Mutating a nanobody against the iron donor protein CyaY

The target is CyaY, the bacterial counterpart of frataxin, here from an Alphaproteobacteria bacterium. The starting nanobody, a single antibody domain of 115 residues, sits across its beta sheet and reaches a short helix and neighboring loops. All structures and binding effects described here are computed, and none has been measured.

Target sequence: MEDQAFEAIAANLLEAWAELIEDTVDVDVDCDGSVLSVELDDGRIFILNRHRPLKQLWLSSPISGASHYAWDEATQSWLGTREQGRLDTLFSDDLSTAIGEKITLTQPA

Starting binder: QVQLVESGGGLVQAGGSLRLSCAASGFTVDDYIMYWYRQAPGKEREWVAAIYQGGSYIEYADSVKGRFTISRDNAKNTVYLQMNSLKPEDTAVYYCYVSLEDDYWGQGTQVTVSA

Backbone model:
């Protein structure tokens, strides 16, 4: 994957998810194109970071800990590099658990 | 201007310890993931440790887990890497790294571990 393609796909995901979470749940969301942070009312924080050297996204979850994801061209999805499955699934599940209501993060088109 | 300056490298015998420092300017270290990388001769740079924003999470590569400790002093805007139980395979140039609008790397500090 070229650096520009990684940058575009990553930035689009972070911005789209920031918007979706902010529109769906009453939590504190911040995004600057390289870092998405979601702070819950109880002070727990989810952080999704762009990691350019490996062309990955790095999630820090108060539920499941840290996990790393690479873009998979065949499935058009962010897949865990340590067999954690898909980013959208894990982040949706952890966020839903932490908030106590079902949140589904869909990948942007 | 963003700048990262590593120090604390040197020559040490196997089993010894070193503490690396990364002094940052032009941004606040607490607002970003701060990383340590290393590069052995003839190899690609490899990730070693990360400390997440606000100290919310700390992560290590498997090869250094239990031996290395990353930490941060926000008052000095500085990140540290305490390296204990050093092995010859830890010999490398160690780099501090941050991803902002662009990639920023320090100049590196040489760590050499002799048998």
């Amino acid at each position: 994957m070229e650096d520009q393609a990684f940058e575009a796909i990553a930035a689009n995901l972070l911005e789209a998810w920031a918007e979706l979470i902010e529109d769906t749940v009453d939590v504190d969301v911040d995004c600057d194109g390289s870092v998405l942070s979601v702070e819950l009312d109880d002070g727990r924080i989810f952080i999704l970071n762009r990691h350019r050297p490996l062309k990955q996204l790095w999630l820090s979850s108060p539920i499941s800990g840290a996990s790393h994801y690479a873009w998979d061209e065949a499935t058009q999805s962010w897949l865990g590099t340590r067999e954690q499955g898909r980013l959208d699934t894990l982040f949706s599940d952890d966020l839903s658990t932490a908030i106590g209501e079902k949140i589904t993060l869909t990948q942007p088109a | 201007q963003v700048q990262l300056v590593e120090s604390g490298g040197g020559l040490v015998q196997a089993g010894g310890s070193l503490r690396l420092s990364c002094a940052a300017s032009g941004f606040t270290v607490d607002d970003y993931i701060m990383y340590w990388y290393r590069q052995a001769p003839g190899k690609e740079r490899e990730w070693v440790a990360a400390i997440y924003q606000g100290g919310s999470y700390i992560e290590y590569a498997d090869s250094v887990k239990g031996r290395f400790t990353i930490s941060r002093d926000n008052a000095k805007n500085t990140v540290y890497l305490q390296m204990n139980s050093l092995k010859p395979e830890d010999t490398a140039v160690y780099y501090c790294y941050v991803s902002l609008e662009d990639d920023y790397w320090g100049q590196g500090t040489q760590v050499t571990v002799s048998a």

Residues are numbered sequentially along each chain, with no antibody scheme applied. On the sheet, the target's Ile47, Asn49, His51, Trp58, Ser60 and His68 meet the binder's CDR1, CDR2 and framework. The target's Arg52 and Pro53, in the helix, lie against CDR3. Every mutation is in the binder, and each design is built on the running best and compared with it.

The first design carries p.Gly55Thr/p.Tyr57Leu, which is predicted to make the nanobody bind better. Both positions are in CDR2. Tyrosine 57 lies against the target's Gly65 and Ala66, while leucine rests on Ser60 and Ala66. Position 55 makes no lasting contact either way. The smaller, nonpolar leucine may fit these small residues more neatly, although the pair cannot be separated. Both mutations are kept in the running best.

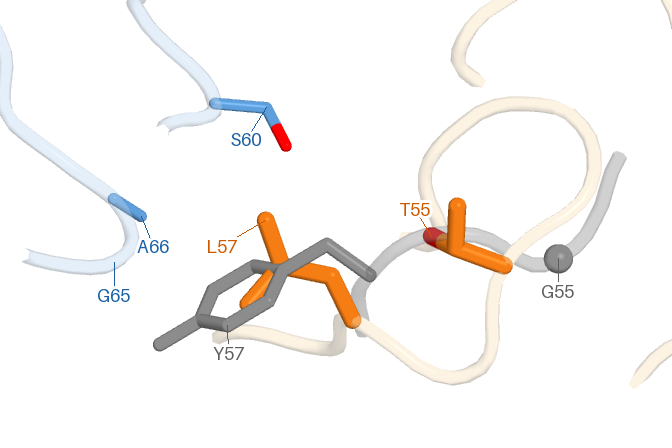
The binder's p.Gly55Thr/p.Tyr57Leu near the target's Ser60, Gly65 and Ala66, with old side chains gray, new ones orange and target residues blue. These views use one predicted model apiece and draw its polar contacts as dashes; the description keeps to bonds found in a majority of the models.

For p.Asp30Gly/p.Leu100Met, the prediction amounts to a neutral change. Position 30 in CDR1 stays clear of the target. Position 100 in CDR3 hydrogen bonds to the target's Arg50 through its backbone, which methionine does just as leucine does. Neither side chain seems to matter much, and the running best stands.

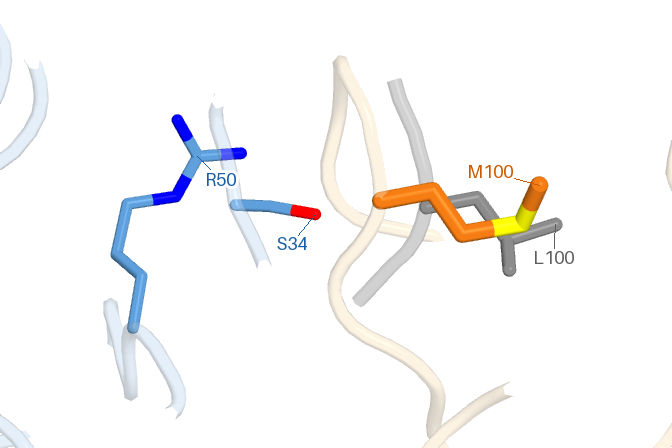
The binder's p.Leu100Met beside the target's Ser34 and Arg50.

Modeled next is p.Tyr35Asn/p.Tyr52Ile/p.Ser99Asp, and it appears to impair binding severely. In CDR1, Asn35 keeps the tyrosine's hydrogen bond to the target's His51 but loses its packing against His51 and Trp58. In CDR2, Ile52 leaves the target's Ser60 and Ala66 for Asn49. The binder shifts, and its framework Tyr37 and Trp47 let go of the target's His51 and Trp58, respectively. Asp99 in CDR3 gains salt bridges to the target's Arg50 and Arg52, but these apparently cannot make up for the disturbed aromatic packing.

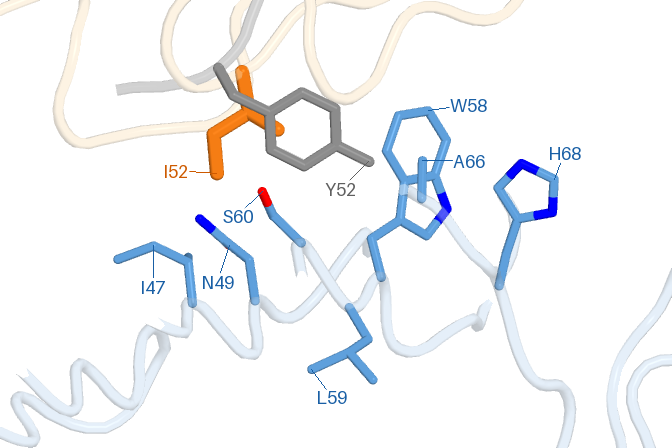
The binder's p.Tyr52Ile among target residues including Asn49, Trp58, Ser60 and Ala66.

In the model, p.Tyr32Phe/p.Tyr35Leu/p.Ser99Tyr leaves the nanobody about as good at binding as before. Position 32 in CDR1 gives up a glancing contact with the target's Asp32. Leu35 still covers the target's His51 and Trp58, without the hydrogen bond. Tyr99, replacing a serine that only brushes the surface, lies along the target's Ser34, Arg50 and Arg52 and hydrogen bonds to Glu7, while the binder's Asp102 gains a salt bridge to Arg52. Gains and losses may cancel, and nothing is carried forward.

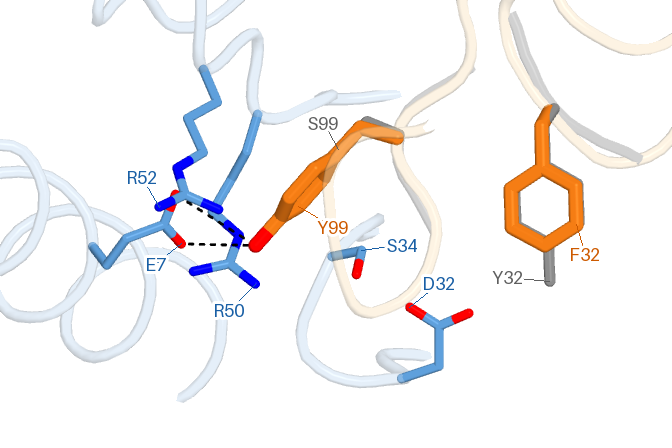
The binder's p.Tyr32Phe and p.Ser99Tyr with the target's Glu7, Asp32, Ser34, Arg50 and Arg52.

Against the running best, p.Gln53Arg/p.Leu100Phe is computed to be far worse. The binder cannot be placed reliably, so only the old contacts offer clues. Gln53 in CDR2 lies on the target's Ile47 and hydrogen bonds to Asn49, a fit that a longer, charged arginine may not reproduce. A rigid ring at position 100 could also disturb the backbone bond to the target's Arg50.

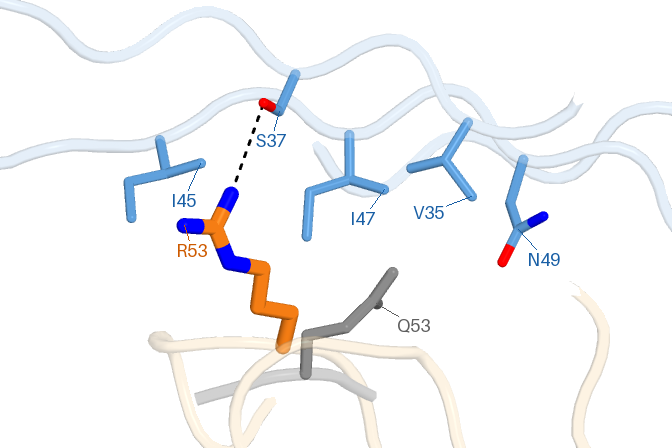
The binder's p.Gln53Arg near the target's Val35, Ser37, Ile45, Ile47 and Asn49.

The CDR2 pair p.Ala50Ile/p.Glu59Phe is predicted to make binding much worse, with no dependable docked position. The binder's Glu59 rests on the target's Ala66 and His68, hydrogen bonds to His68 and forms a salt bridge with Arg82. Phenylalanine can supply neither polar interaction. The binder's Ala50 just grazes the target's Trp58, and there may be no room for a branched isoleucine.

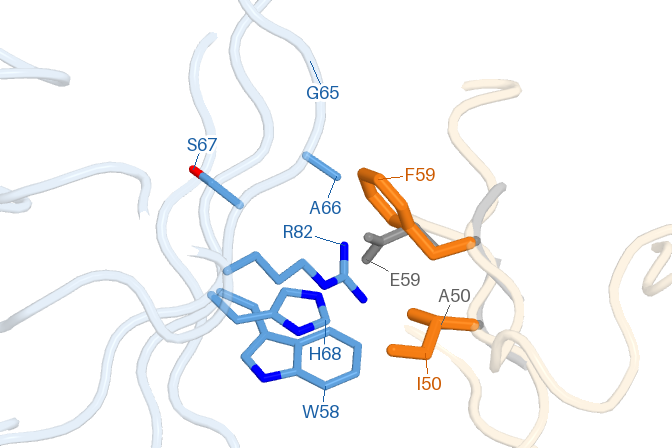
The binder's p.Ala50Ile/p.Glu59Phe, laid onto the earlier design's pose, with the target's Trp58, Ala66, His68 and Arg82.

The predicted result of p.Leu57Asp/p.Ser99Asn is a setback. Asp57 trades leucine's nonpolar contact with the target's Ser60 for a hydrogen bond, adds another to the backbone of Ala66, and lies against Gly65 and Ala66. Asn99 hydrogen bonds to the backbone of the target's Arg50. Polar groups must shed water to make such bonds, and these may not repay that cost, particularly for the charged aspartate.

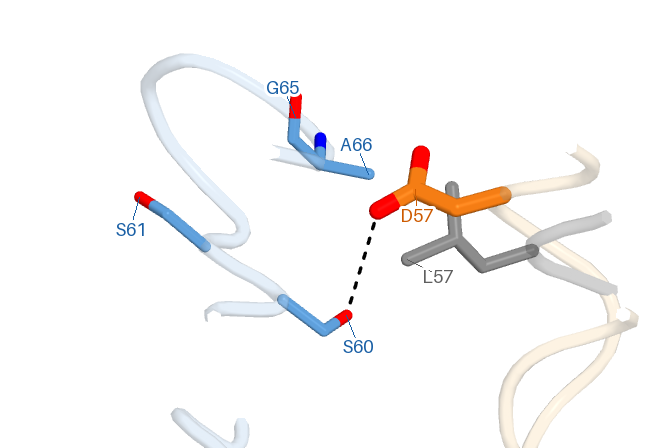
The binder's p.Leu57Asp beside the target's Ser60, Ser61, Gly65 and Ala66.

When p.Ile33Leu/p.Tyr35Asn/p.Glu59Gln is modeled, it appears to weaken binding greatly, and the complex is too uncertain to read. Leucine reshapes the CDR1 side chain that touches the target's Asn49. Asparagine again removes the ring covering the target's His51 and Trp58, and glutamine lacks the charge for the salt bridge to Arg82. Any of these could contribute.

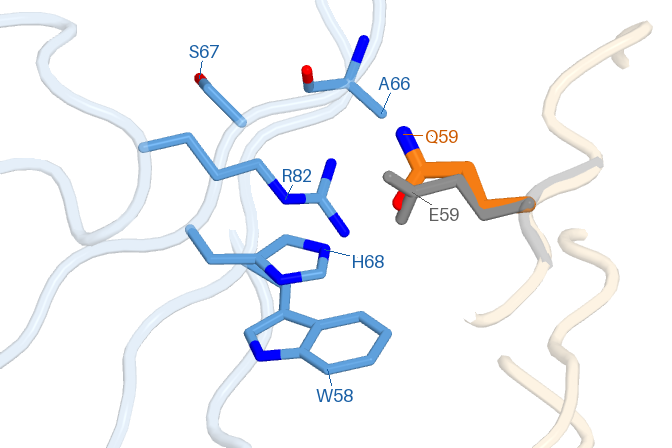
The binder's p.Glu59Gln, laid onto the earlier design's pose, near the target's Trp58, Ala66, His68 and Arg82.

In this model, p.Asp102Phe/p.Asp103Pro leaves the nanobody worse at binding. CDR3 position 102 only skims the target's Arg52 with either side chain. Pro103 still touches that arginine but loses the aspartate's salt bridge. The likely cost is the removal of negative charge beside a positive residue, though proline may also constrain the loop.

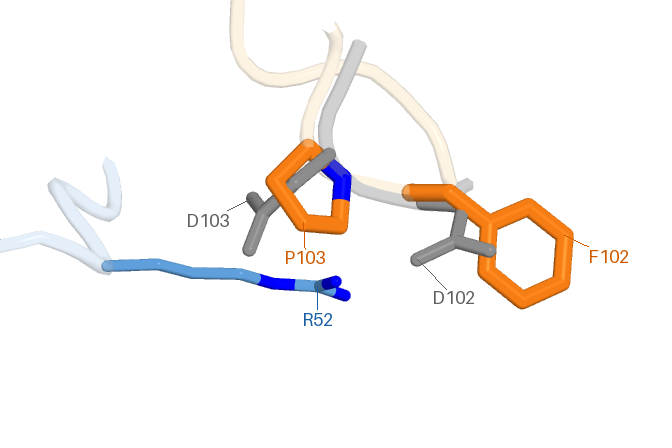
The binder's p.Asp102Phe/p.Asp103Pro next to the target's Arg52.

Compared with the running best, p.Tyr52Phe/p.Leu57Arg is predicted to be far worse, and no trustworthy complex emerges. The original side chains both rest on the target's Ser60 and Ala66. Phenylalanine removes only a hydroxyl, whereas arginine brings length and charge to a small, uncharged patch. That makes arginine the likelier cause, although this design cannot establish it.

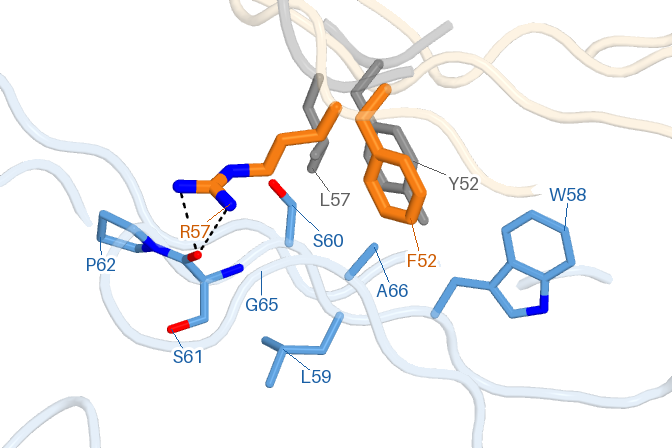
The binder's p.Tyr52Phe/p.Leu57Arg with target residues including Trp58, Ser60, Pro62 and Ala66.

On its own, p.Asp103Trp is expected to make the nanobody bind far worse, leaving its placement unresolved. Aspartate lies against the target's Arg52 and pairs with its charge. Tryptophan can stack on arginine in principle, but here the lost charge, the added bulk or both appear to outweigh any such benefit.

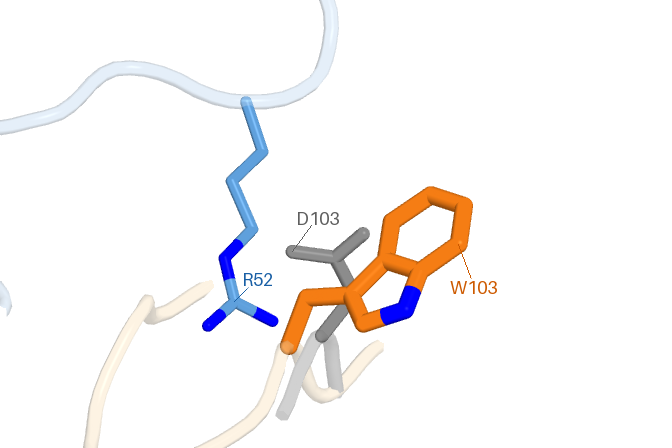
The binder's p.Asp103Trp beside the target's Arg52.

The prediction for p.Tyr52Arg/p.Asp103Leu is a major setback, again without a credible binding geometry. Leucine is close to aspartate in size but cannot form the salt bridge to the target's Arg52. At binder position 52, a flexible cation replaces the ring lying on the target's Ser60 and Ala66. The design plausibly weakens both the CDR2 and CDR3 sides of the interface.

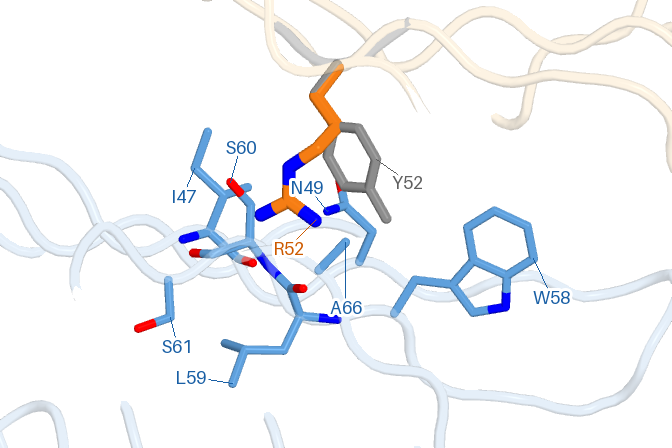
The binder's p.Tyr52Arg, laid onto the earlier design's pose, near the target's Trp58, Leu59, Ser60 and Ala66.

The next model, of p.Tyr97Val/p.Leu100Trp/p.Asp103Leu, points to sharply impaired binding and gives no reliable arrangement of the chains. Valine removes the CDR3 ring that covers the target's Pro53, and tryptophan adds bulk where the binder's backbone meets Arg50. The salt bridge from position 103 is also gone, a loss shared by every replacement there so far.

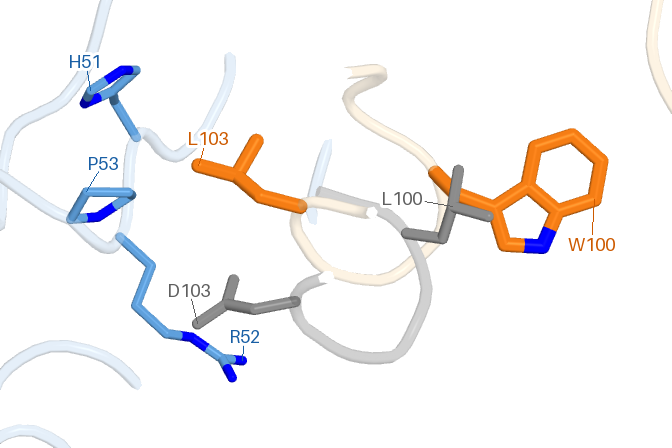
The binder's p.Leu100Trp and p.Asp103Leu with the target's His51, Arg52 and Pro53.

With p.Ile33Met/p.Tyr52Phe/p.Gly54Arg, the modeled nanobody appears far better at binding. Met33 keeps the contact with the target's Asn49 and extends to Trp58. Phe52 adds the target's Trp58 and Leu59 to Ser60 and Ala66, perhaps settling closer without its hydroxyl. Where glycine made no lasting contact, Arg54 in CDR2 lies across the target's Ile45 and Ile47 and forms a salt bridge with Glu39.

Nearby, the binder's Thr55 now touches the target's Ile47 and hydrogen bonds to Ser60, and the backbone of the binder's Tyr60 bonds to the target's Arg82. No single mutation can take the credit, and all three enter the running best. Phe52 is evidently acceptable here, which strengthens the earlier suspicion of arginine at position 57.

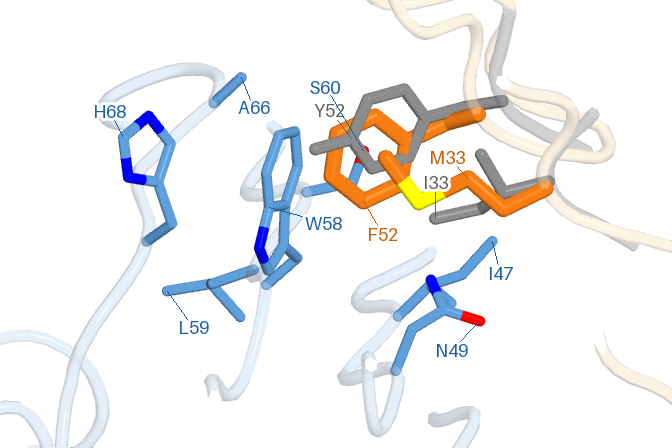
The binder's p.Ile33Met and p.Tyr52Phe among target residues including Asn49, Trp58, Leu59, Ser60 and Ala66.

Set against this new running best, p.Phe52Gln is computed to be far worse. Glutamine gives up the ring's contacts with the target's Trp58, Leu59, Ser60 and Ala66 and merely brushes Ile47. The binder's Gln53 also loses the target's Ile47 and Asn49, and its Leu57 loses Gly65. A new hydrogen bond from the binder's Tyr35 to the target's Asn49 does not compensate. The ring seems both to cover the sheet and to hold its CDR2 neighbors in place.

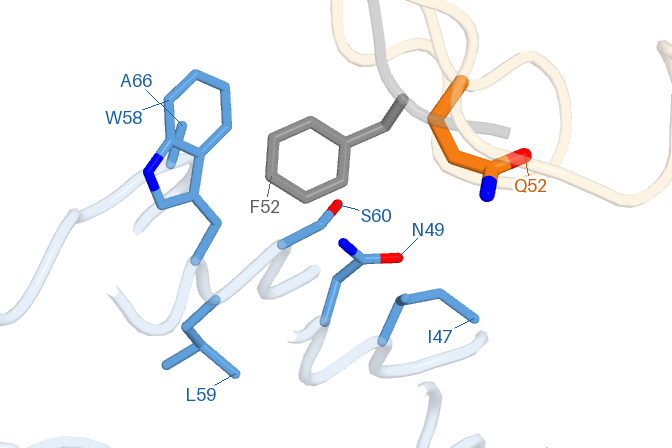
The binder's p.Phe52Gln with the target's Ile47, Asn49, Trp58, Leu59, Ser60 and Ala66.

The reversion p.Leu57Tyr is predicted to make binding far worse. Leucine by now fits against the target's Ser60, Gly65 and Ala66. Tyrosine keeps Ser60 but turns toward Ser61 and Pro62, hydrogen bonding to the backbone of Ser61. Since only this residue changes, the preference for leucine is clear in this background, probably because it stays seated on Gly65 and Ala66.

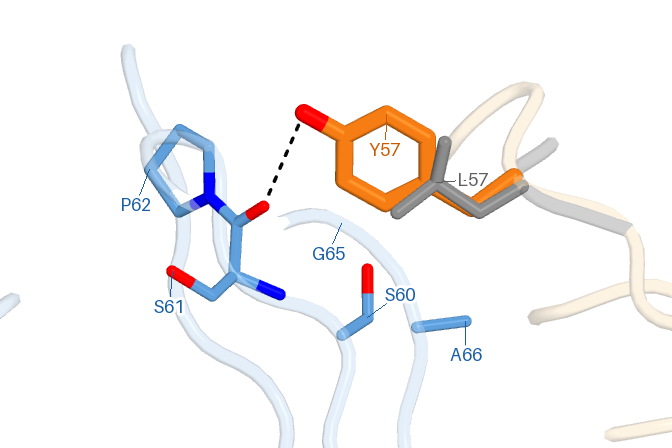
The binder's p.Leu57Tyr beside the target's Ser60, Ser61, Pro62, Gly65 and Ala66.

For p.Met33Leu/p.Phe52His/p.Glu59Tyr, the computed outcome is a large setback, with the binder's position left in doubt. All three original side chains touch the target's Trp58. Leucine has less reach than methionine, histidine is smaller and more polar than phenylalanine, and tyrosine cannot replace the glutamate's salt bridge to the target's Arg82. Their separate costs are unknown.

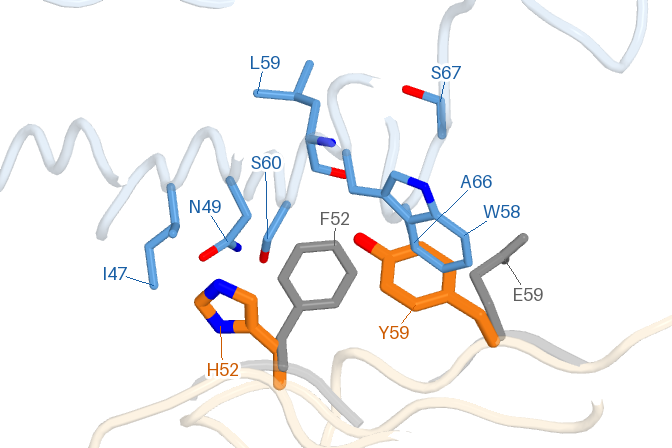
The binder's p.Phe52His and p.Glu59Tyr, laid onto the earlier design's pose, near the target's Asn49, Trp58, Ser60 and Ala66.

Modeled alone, p.Ser99Gly appears to enhance binding. In the running best, this serine hydrogen bonds to the target's Arg52, whereas glycine makes no lasting contact, so the contacts do not explain the gain. Glycine's backbone freedom may let CDR3 settle more comfortably. The mutation is kept.

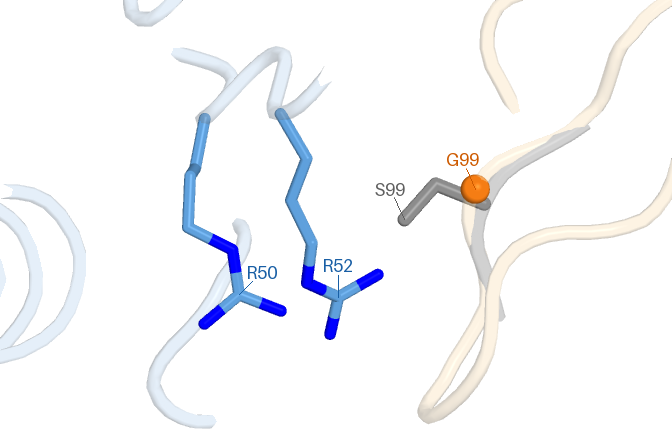
The binder's p.Ser99Gly near the target's Arg50 and Arg52.

In the model, p.Phe52Leu/p.Gln53Met/p.Leu57His leaves the nanobody far worse at binding, with no convincing placement. Leu52 lacks the ring that spans the sheet, Met53 gives up the amide that bonds to the target's Asn49, and His57 brings a polar ring to the target's Ser60, Gly65 and Ala66. The losses may compound within CDR2, and the running best is unchanged.

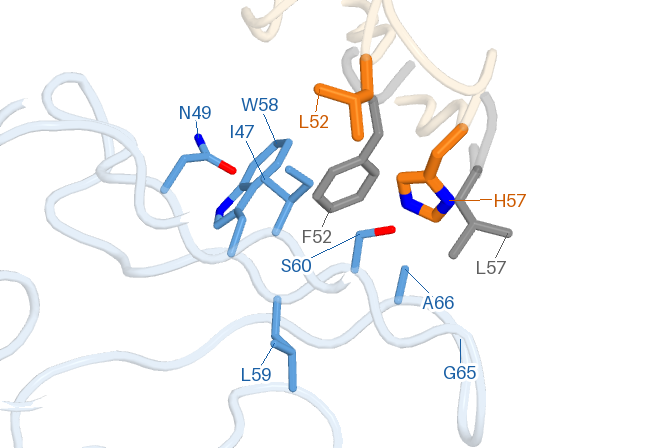
The binder's p.Phe52Leu and p.Leu57His with target residues including Trp58, Ser60, Gly65 and Ala66.

The best design overall carries p.Ile33Met/p.Tyr52Phe/p.Gly54Arg/p.Gly55Thr/p.Tyr57Leu/p.Ser99Gly. It is predicted to bind far better than the starting nanobody, and its interface is modeled with confidence.

Final binder: QVQLVESGGGLVQAGGSLRLSCAASGFTVDDYMMYWYRQAPGKEREWVAAIFQRTSLIEYADSVKGRFTISRDNAKNTVYLQMNSLKPEDTAVYYCYVGLEDDYWGQGTQVTVSA

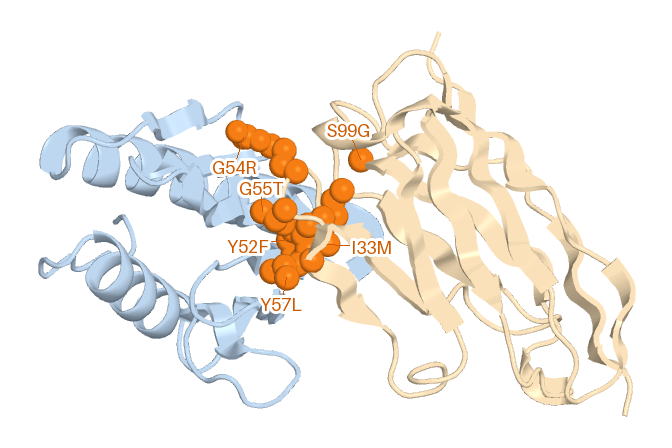
The whole final complex, with the target pale blue, the binder pale orange and side chains that differ from the start as orange spheres.

For this target, the predictions favor close, mostly nonpolar coverage of the sheet around Trp58, Ser60 and Ala66. The best-supported choices in the binder are phenylalanine at 52 and leucine at 57. Met33 and Tyr35 add to that coverage, and the untested framework residues Tyr37, Trp47 and Trp105 extend it over the target's His51, Leu54 and Pro53.

Around this core, the predictions favor matched charges. The binder's Asp103 pairs with the target's Arg52, its Glu59 with the target's Arg82, and its Arg54 with the target's Glu39, though only position 103 is tested alone. The binder's Gln53 and Thr55 supply hydrogen bonds to the target's Asn49 and Ser60. In CDR3, glycine is favored at 99, beside backbone contacts with the target's Arg52.

The changes to avoid, on these predictions, are losing the acid at binder position 59 or 103, putting a polar or nonaromatic residue at 52, and placing a charged or bulky one at 57. Extra hydrogen bonds and salt bridges are not favored when they come at the expense of packing on the sheet.